# Side-chain changes in a nanobody against an Activator of Hsp90 ATPase-like protein

The target was an Activator of Hsp90 ATPase-like protein from Mucilaginibacter.

Target sequence: METFETTLTGSDGLVDGIVTPVSHASFNEIYKFTSLDDSLHLTIARDYTGKWIRVAGSEPYFSGWVAELAEHIAELKVK

Starting nanobody, numbered sequentially along the chain: DVQLVESGGGLVQPGGSLRLSCAYSGSTSGIFAVDWYRQAPGKERELVAGILSDLDTGADSTNYADSVKGRFTISRDSAKNTVYLQMNSLKPEDTAVYYCNALSVTVRTTRTYWGQGTQVTVSS

This is the structural model for those sequences.
């Protein structure tokens, strides 16, 4: 799995960051967003029902970020 | 760091039940996913069941190997920092060493931990 660059929508506009996959023995739908200035962190995972959930993250947290990041991941996987 | 200790294994007759416990201690706030694996003699380690939790809601999501569906139940007691595997209708083919595995995810770290295992023997 590759890292890629994307954005999350912050209060003052787009926040640039890098998405990194998280490895686990039998579960590999975990992704970590880290902003370029290292101030914003969000880790999401796809649960066993197919729902994206927040696993970890910095504060403050915007509730829309899970869906926003999941959408960016899905866009990378679509041809 | 996180420490995992399995317990509850033993010798049981076919059709019997056991409840395994995986107790985690240490820096446990990041524990996101806990899985049970098993390894029988001469076989590869296989996933038995997994449980993971939504950070925001606390809701659990579970998954099972086909060979144990309807017989085994994974559950979590977050107040006790323990994940359980209730094993019912045990069969000789369930004989194995059972291991728990935990994925800990924090803002800056991601770590995987394994327990040392607990033996389950199903024999007449």
């Amino acid at each position: 799995m590759e890292t890629f660059e994307t954005t999350l929508t912050g209060s003052d506009g787009l926040v640039d960051g890098i998405v990194t996959p998280v490895s686990h023995a039998s579960f590999n739908e975990i992704y970590k967003f880290t902003s370029l200035d290292d101030s914003l962190h969000l880790t999401i995972a796809r649960d066993y029902t197919g729902k994206w959930i927040r696993v970890a993250g910095s504060e403050p947290y915007f509730s829309g970020w899970v869906a926003e990041l999941a959408e960016h991941i899905a866009e990378l996987k679509v041809k | 760091d996180v420490q995992l200790v399995e317990s509850g294994g033993g010798l049981v007759q076919p059709g019997g039940s056991l409840r395994l416990s995986c107790a985690y201690s240490g820096s446990t706030s990041g524990i996101f996913a806990v899985d049970w694996y098993r390894q029988a003699p001469g076989k590869e380690r296989e996933l038995v069941a997994g449980i993971l939790s939504d950070l925001d809601t606390g809701a659990d999501s579970t998954n099972y190997a086909d060979s144990v569906k309807g017989r085994f139940t994974i559950s979590r007691d977050s107040a006790k920092n323990t994940v359980y595997l209730q094993m019912n209708s045990l069969k000789p083919e369930d004989t194995a060493v059972y291991y728990c595995n935990a994925l800990s995810v924090t803002v800056r770290t991601t770590r995987t931990y394994w327990g040392q295992g607990t033996q389950v023997t199903v024999s007449s």

All structures and outcomes here were predicted by a structural model, and none was verified by measurement.

Design 1. The starting nanobody, the first baseline, received Leu55→Tyr/Leu103→Ser. Leu55 in CDR2 lay against target Arg54, Val55 and Ala56, and Leu103 in CDR3 against target His24. Bottom line on the pair: predicted binding was about the same, and the baseline stood. Tyr55 lost Ala56 but kept a backbone hydrogen bond to Arg54, while Ser103 hydrogen-bonded to His24.

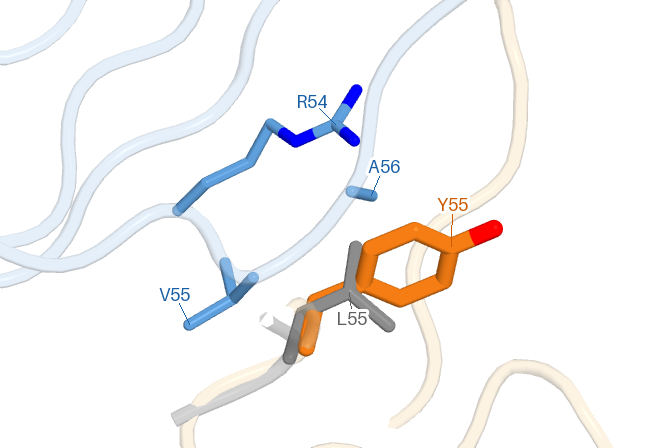
Leu55→Tyr beside target Arg54, Val55 and Ala56, with the old side chain gray, the new one orange and target residues blue. Only one of the repeated predictions is pictured each time, with dashes for its possible hydrogen bonds; a bond that most other predictions lack is treated as absent in the text.

Design 2. Thr57→Ser/Arg111→Asn altered a CDR2 and a CDR3 residue, neither in steady contact with the target. Modelled binding after these mutations was similar, and they were dropped. The replacements made no lasting contact either, which probably explained the tolerance.

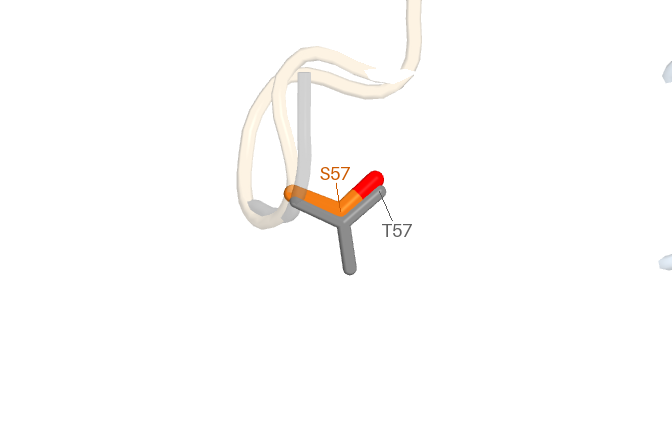
Thr57→Ser, with no target residue near enough to draw.

Design 3. Leu103→Phe placed an aromatic ring where leucine met target His24. The predicted consequence was preserved binding, leaving the baseline unchanged. The ring reached Ile30 as well as His24, but the extra nonpolar contact apparently counted for little.

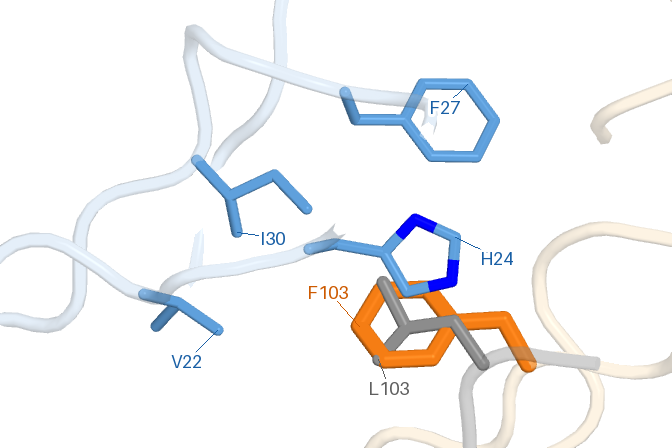
Leu103→Phe with target Val22, His24, Phe27 and Ile30.

Design 4. Leu52→Asp/Val105→Leu changed two nonpolar contacts: CDR2 Leu52 with target Phe27, Asp47 and Tyr48, and CDR3 Val105 with target Thr43 and Val55. The bottom line was far poorer predicted binding, and both were discarded. The model found no reliable binding arrangement. A carboxylate near Asp47 might have been repelled, although the larger Leu105 could also have contributed.

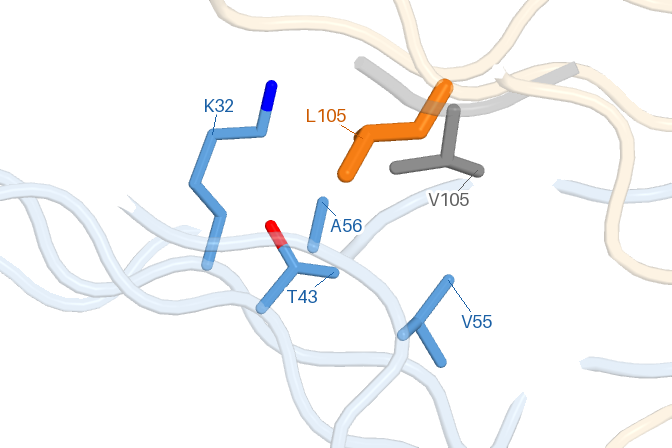
Val105→Leu, overlaid on the earlier design's pose, with target Lys32, Thr43, Val55 and Ala56.

Design 5. Leu103→Phe/Val105→Asp combined the ring near target His24 with an acid replacing the valine on target Thr43 and Val55. Binding afterward was predicted to be stronger, and this became the baseline. Asp105 formed a salt bridge with target Lys32 and a hydrogen bond to Thr43, while Phe103 touched His24 and Ser26. Since Phe103 alone had been neutral, the gain probably came from giving these polar neighbors a polar partner at 105.

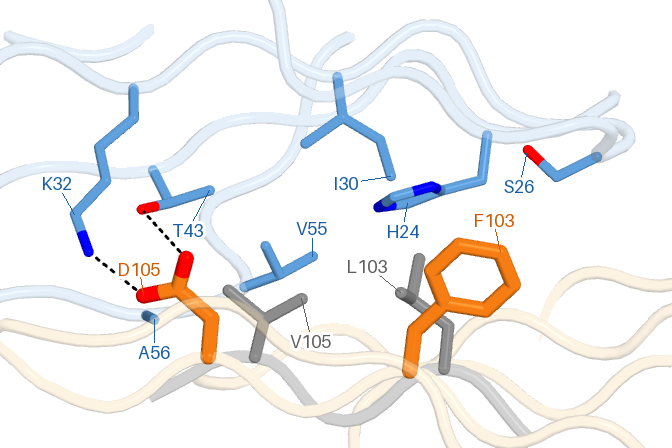
Leu103→Phe/Val105→Asp with target His24, Ser26, Ile30, Lys32, Thr43, Val55 and Ala56.

Design 6. Phe32→Lys/Thr106→Tyr replaced the CDR1 ring resting on target Ile30 and Val55, and a CDR3 residue whose backbone bonded to target Lys32. The computed consequence was weakened binding, so neither was kept. Tyr106 retained the backbone bond, but the binder's new lysine left Ile30 for Val55 and Ala56. A charge plausibly suited this nonpolar patch poorly, though the mutations were not tested separately.

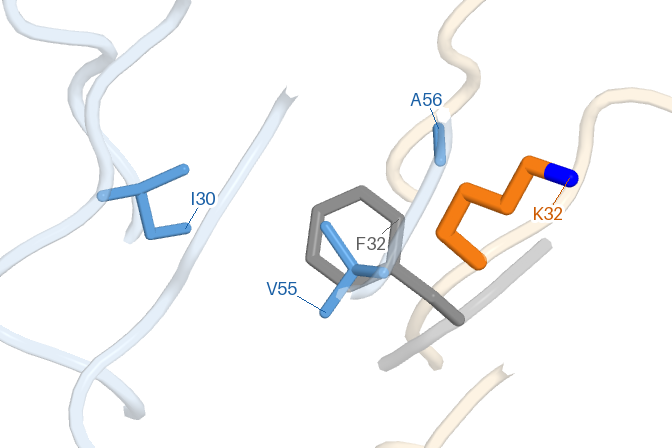
Phe32→Lys with target Ile30, Val55 and Ala56.

Design 7. Asp56→Asn/Asp105→Asn neutralized the CDR2 acid paired with target Arg54 and the CDR3 acid paired with target Lys32. Bottom line on the amides: predicted binding was essentially unaffected, and the baseline remained. Both salt bridges disappeared, but Asn56 hydrogen-bonded to Arg54 and Asn105 to Thr43. Hydrogen bonding therefore seemed to matter more than full charge.

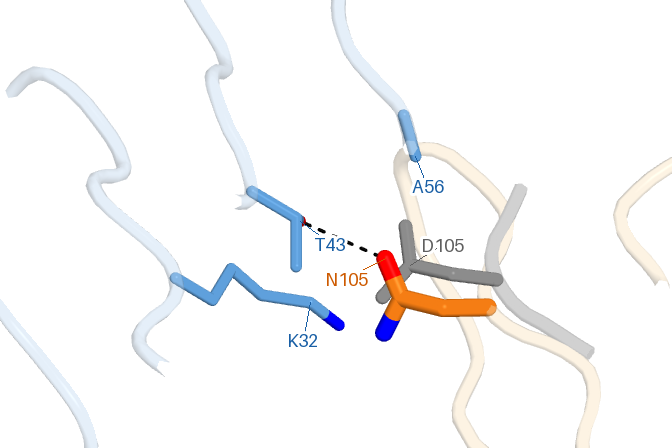
Asp105→Asn with target Lys32, Thr43 and Ala56.

Design 8. Leu52→His changed the CDR2 side chain now nestled against target Ala45, Asp47 and Ile53. Predicted binding after this mutation was far weaker, and leucine stayed. No dependable pose emerged. Together with design 4, this suggested that the largely nonpolar site accommodated polar groups badly.

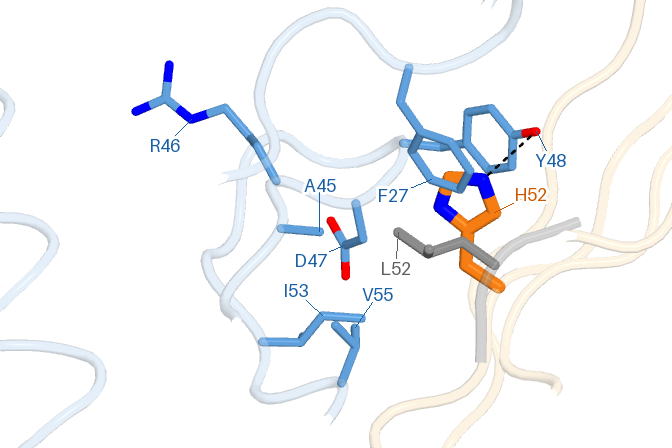
Leu52→His with target Phe27, Ala45, Arg46, Asp47, Tyr48, Ile53 and Val55.

Design 9. Phe32→Met/Val107→Ile altered the ring on target Ile30 and Val55, and a CDR3 valine that touched target His41 and made backbone bonds to Lys32 and His41. The modelled consequence was weakened binding, and the pair was set aside. Met32 added Thr43 and Ile107 added Asp38, but the pose shifted and both backbone bonds were lost. Shape, beyond hydrophobicity alone, probably mattered at one or both positions.

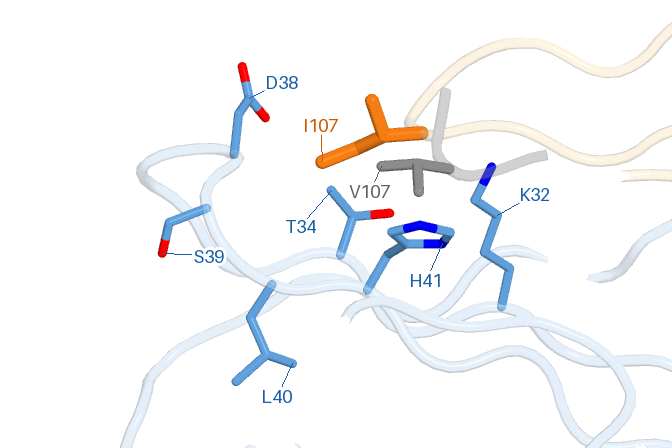
Val107→Ile with target Lys32, Thr34, Asp38, Ser39, Leu40 and His41.

Design 10. Asp54→Asn/Thr110→Val removed a CDR2 charge beside target Ile53 and a CDR3 hydroxyl beside target Val22. The bottom line was improved predicted binding, and both entered the baseline. Each residue kept its partner, and binder Phe103 gained Val22 and Ile30, although binder Ser61 lost a hydrogen bond to Tyr48. Lower polarity against aliphatic neighbors may have helped, but neither mutation could be credited individually.

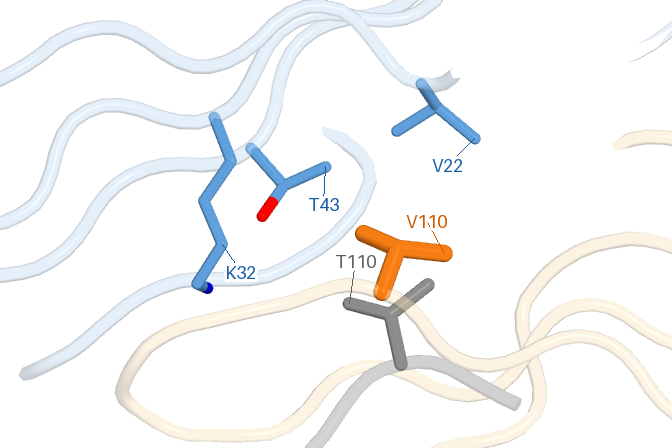
Thr110→Val with target Val22, Lys32 and Thr43.

Design 11. Thr112→Asp added a charge at a CDR3 position lacking steady target contact. Computed binding after the mutation was stronger, and it was carried forward. Asp112 also stayed clear of the target. Nearby, binder Val107 gained a backbone bond to His41, while the loop lost others to Lys32 and Thr34. These contacts did not explain the gain.

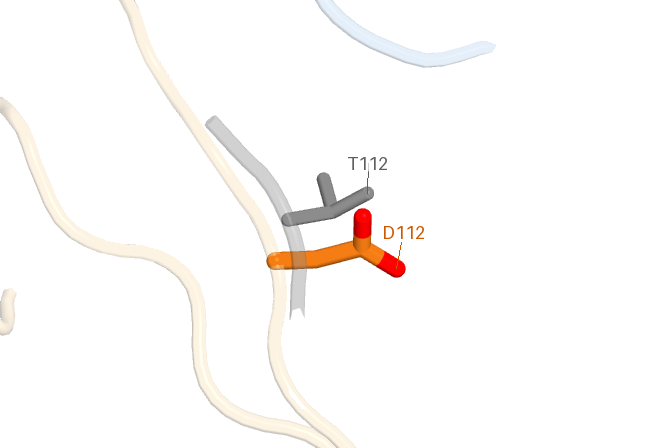
Thr112→Asp, with no target residue within drawing range.

Design 12. In CDR2, Ser53→Pro/Asp56→Ala replaced a serine that only grazed the target and the acid bonded to target Arg54 and Tyr61. The predicted consequence was greatly weakened binding, and the baseline held. Pro53 remained peripheral, and Ala56 of the binder made no steady contact. Losing the polar bonds was a likely cause, though proline might also have strained the loop.

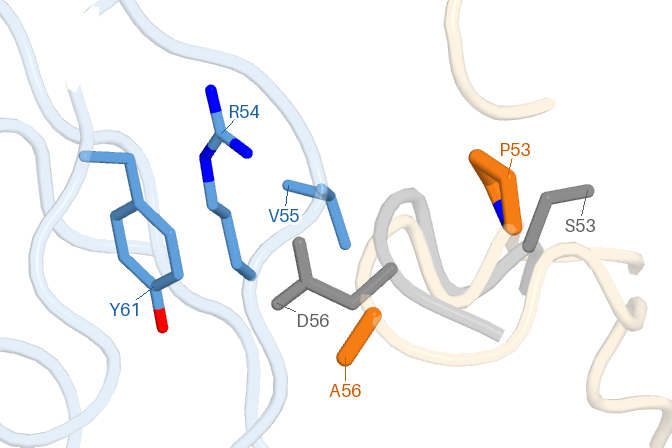
Ser53→Pro/Asp56→Ala with target Arg54, Val55 and Tyr61.

Design 13. Asp105→Val restored the original residue in place of the acid bonded to target Lys32 and Thr43. Bottom line on the reversion: predicted binding was far poorer, so aspartate was retained. Valine merely rested against Thr43, making neither bond. This single mutation supported the need for a polar group here.

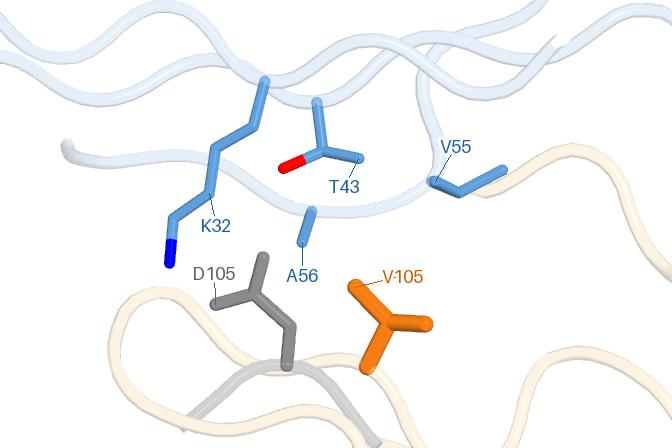
Asp105→Val with target Lys32, Thr43, Val55 and Ala56.

Design 14. Phe32→Tyr/Ile51→Phe added a hydroxyl to the ring on target Ile30 and Val55, and enlarged a CDR2 residue that brushed target Tyr48. Binding afterward was expected to be weaker, and neither was adopted. Tyr32 kept both partners and Phe51 had none, while binder Val107 lost its backbone bonds to Lys32 and His41. The contacts did not reveal which mutation was responsible.

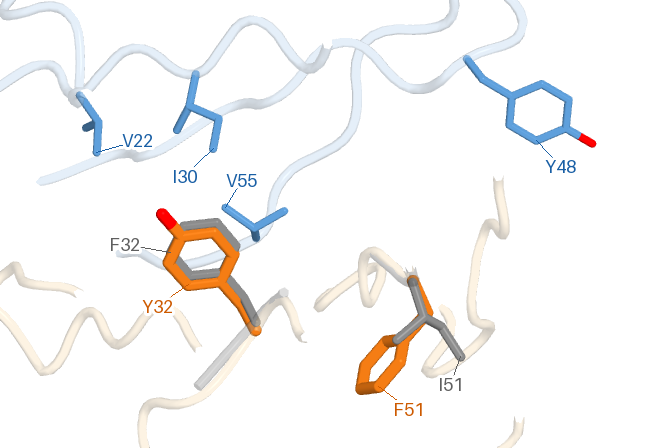
Phe32→Tyr/Ile51→Phe with target Val22, Ile30, Tyr48 and Val55.

Design 15. Ser53→Asn/Asp56→Gly changed the peripheral CDR2 serine and the acid engaging target Arg54 and Tyr61. The consequence was much weaker modelled binding, and both were dropped. Asn53 stayed at the margin, and Gly56 scarcely reached Arg54. As in design 12, losing the polar side chain at 56 was the probable cause, although position 53 had changed both times.

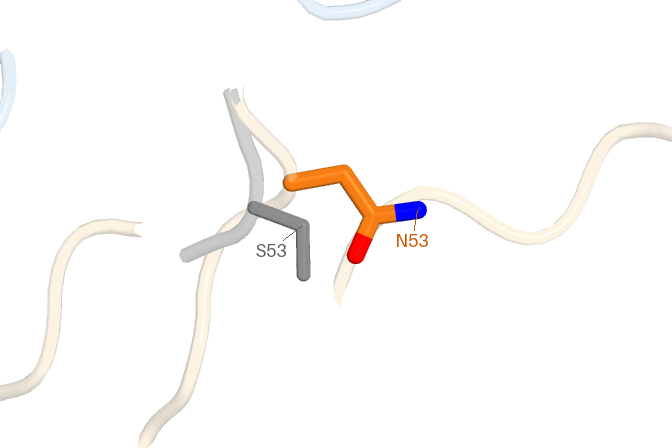
Ser53→Asn, with no target residue close enough to show.

Design 16. Gly50→Ile/Ile51→Phe enlarged two CDR2 residues that lightly touched target Tyr48, with Gly50 also near Phe27. The bottom line was poorer predicted binding, and the baseline was unchanged. Ile50 met Phe27, but framework Asn63 lost that contact, and Phe51 again had no steady partner. Crowding was possible, as was a cost of Phe51, shared with design 14.

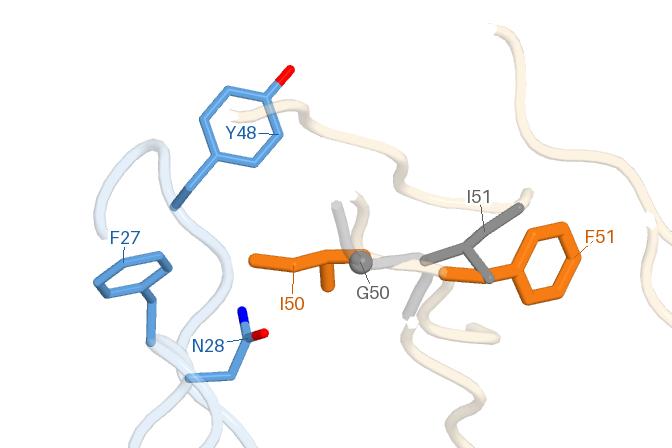
Gly50→Ile/Ile51→Phe with target Phe27, Asn28 and Tyr48.

The best overall was design 11, carrying Asp54→Asn/Leu103→Phe/Val105→Asp/Thr110→Val/Thr112→Asp. It was predicted to bind far better than the starting nanobody, with moderate confidence in the modelled interface.

Final sequence: DVQLVESGGGLVQPGGSLRLSCAYSGSTSGIFAVDWYRQAPGKERELVAGILSNLDTGADSTNYADSVKGRFTISRDSAKNTVYLQMNSLKPEDTAVYYCNAFSDTVRTVRDYWGQGTQVTVSS

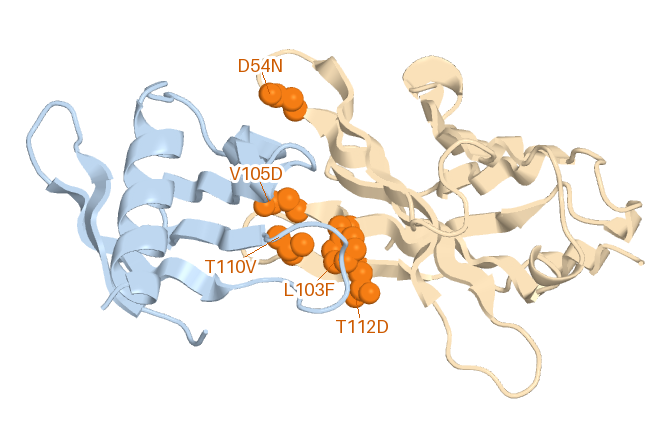
The whole final complex, with the target pale blue, the binder pale orange and side chains differing from the start as orange spheres.

The predictions favored a nonpolar center with hydrogen-bonding partners around it. Binder Leu52 suited the site around target Ala45 and Ile53, and Phe32 covered Ile30 and Val55. Position 105 called for a polar side chain facing Thr43 and Lys32, and position 56 apparently needed one facing Arg54; aspartate served at both, and asparagine was tolerated. The backbones of Leu55 and Val107 bonded to the target, and Arg108 paired with target Asp38. Asn54 with Val110 was favored, as was Asp112 for unclear reasons, while position 103 was permissive. The clearest things to avoid were histidine at 52 and valine at 105. On the less direct evidence of paired mutations, the predictions also disfavored an acid at 52, alanine or glycine at 56, replacement of Phe32, and added bulk at 50, 51 or 107.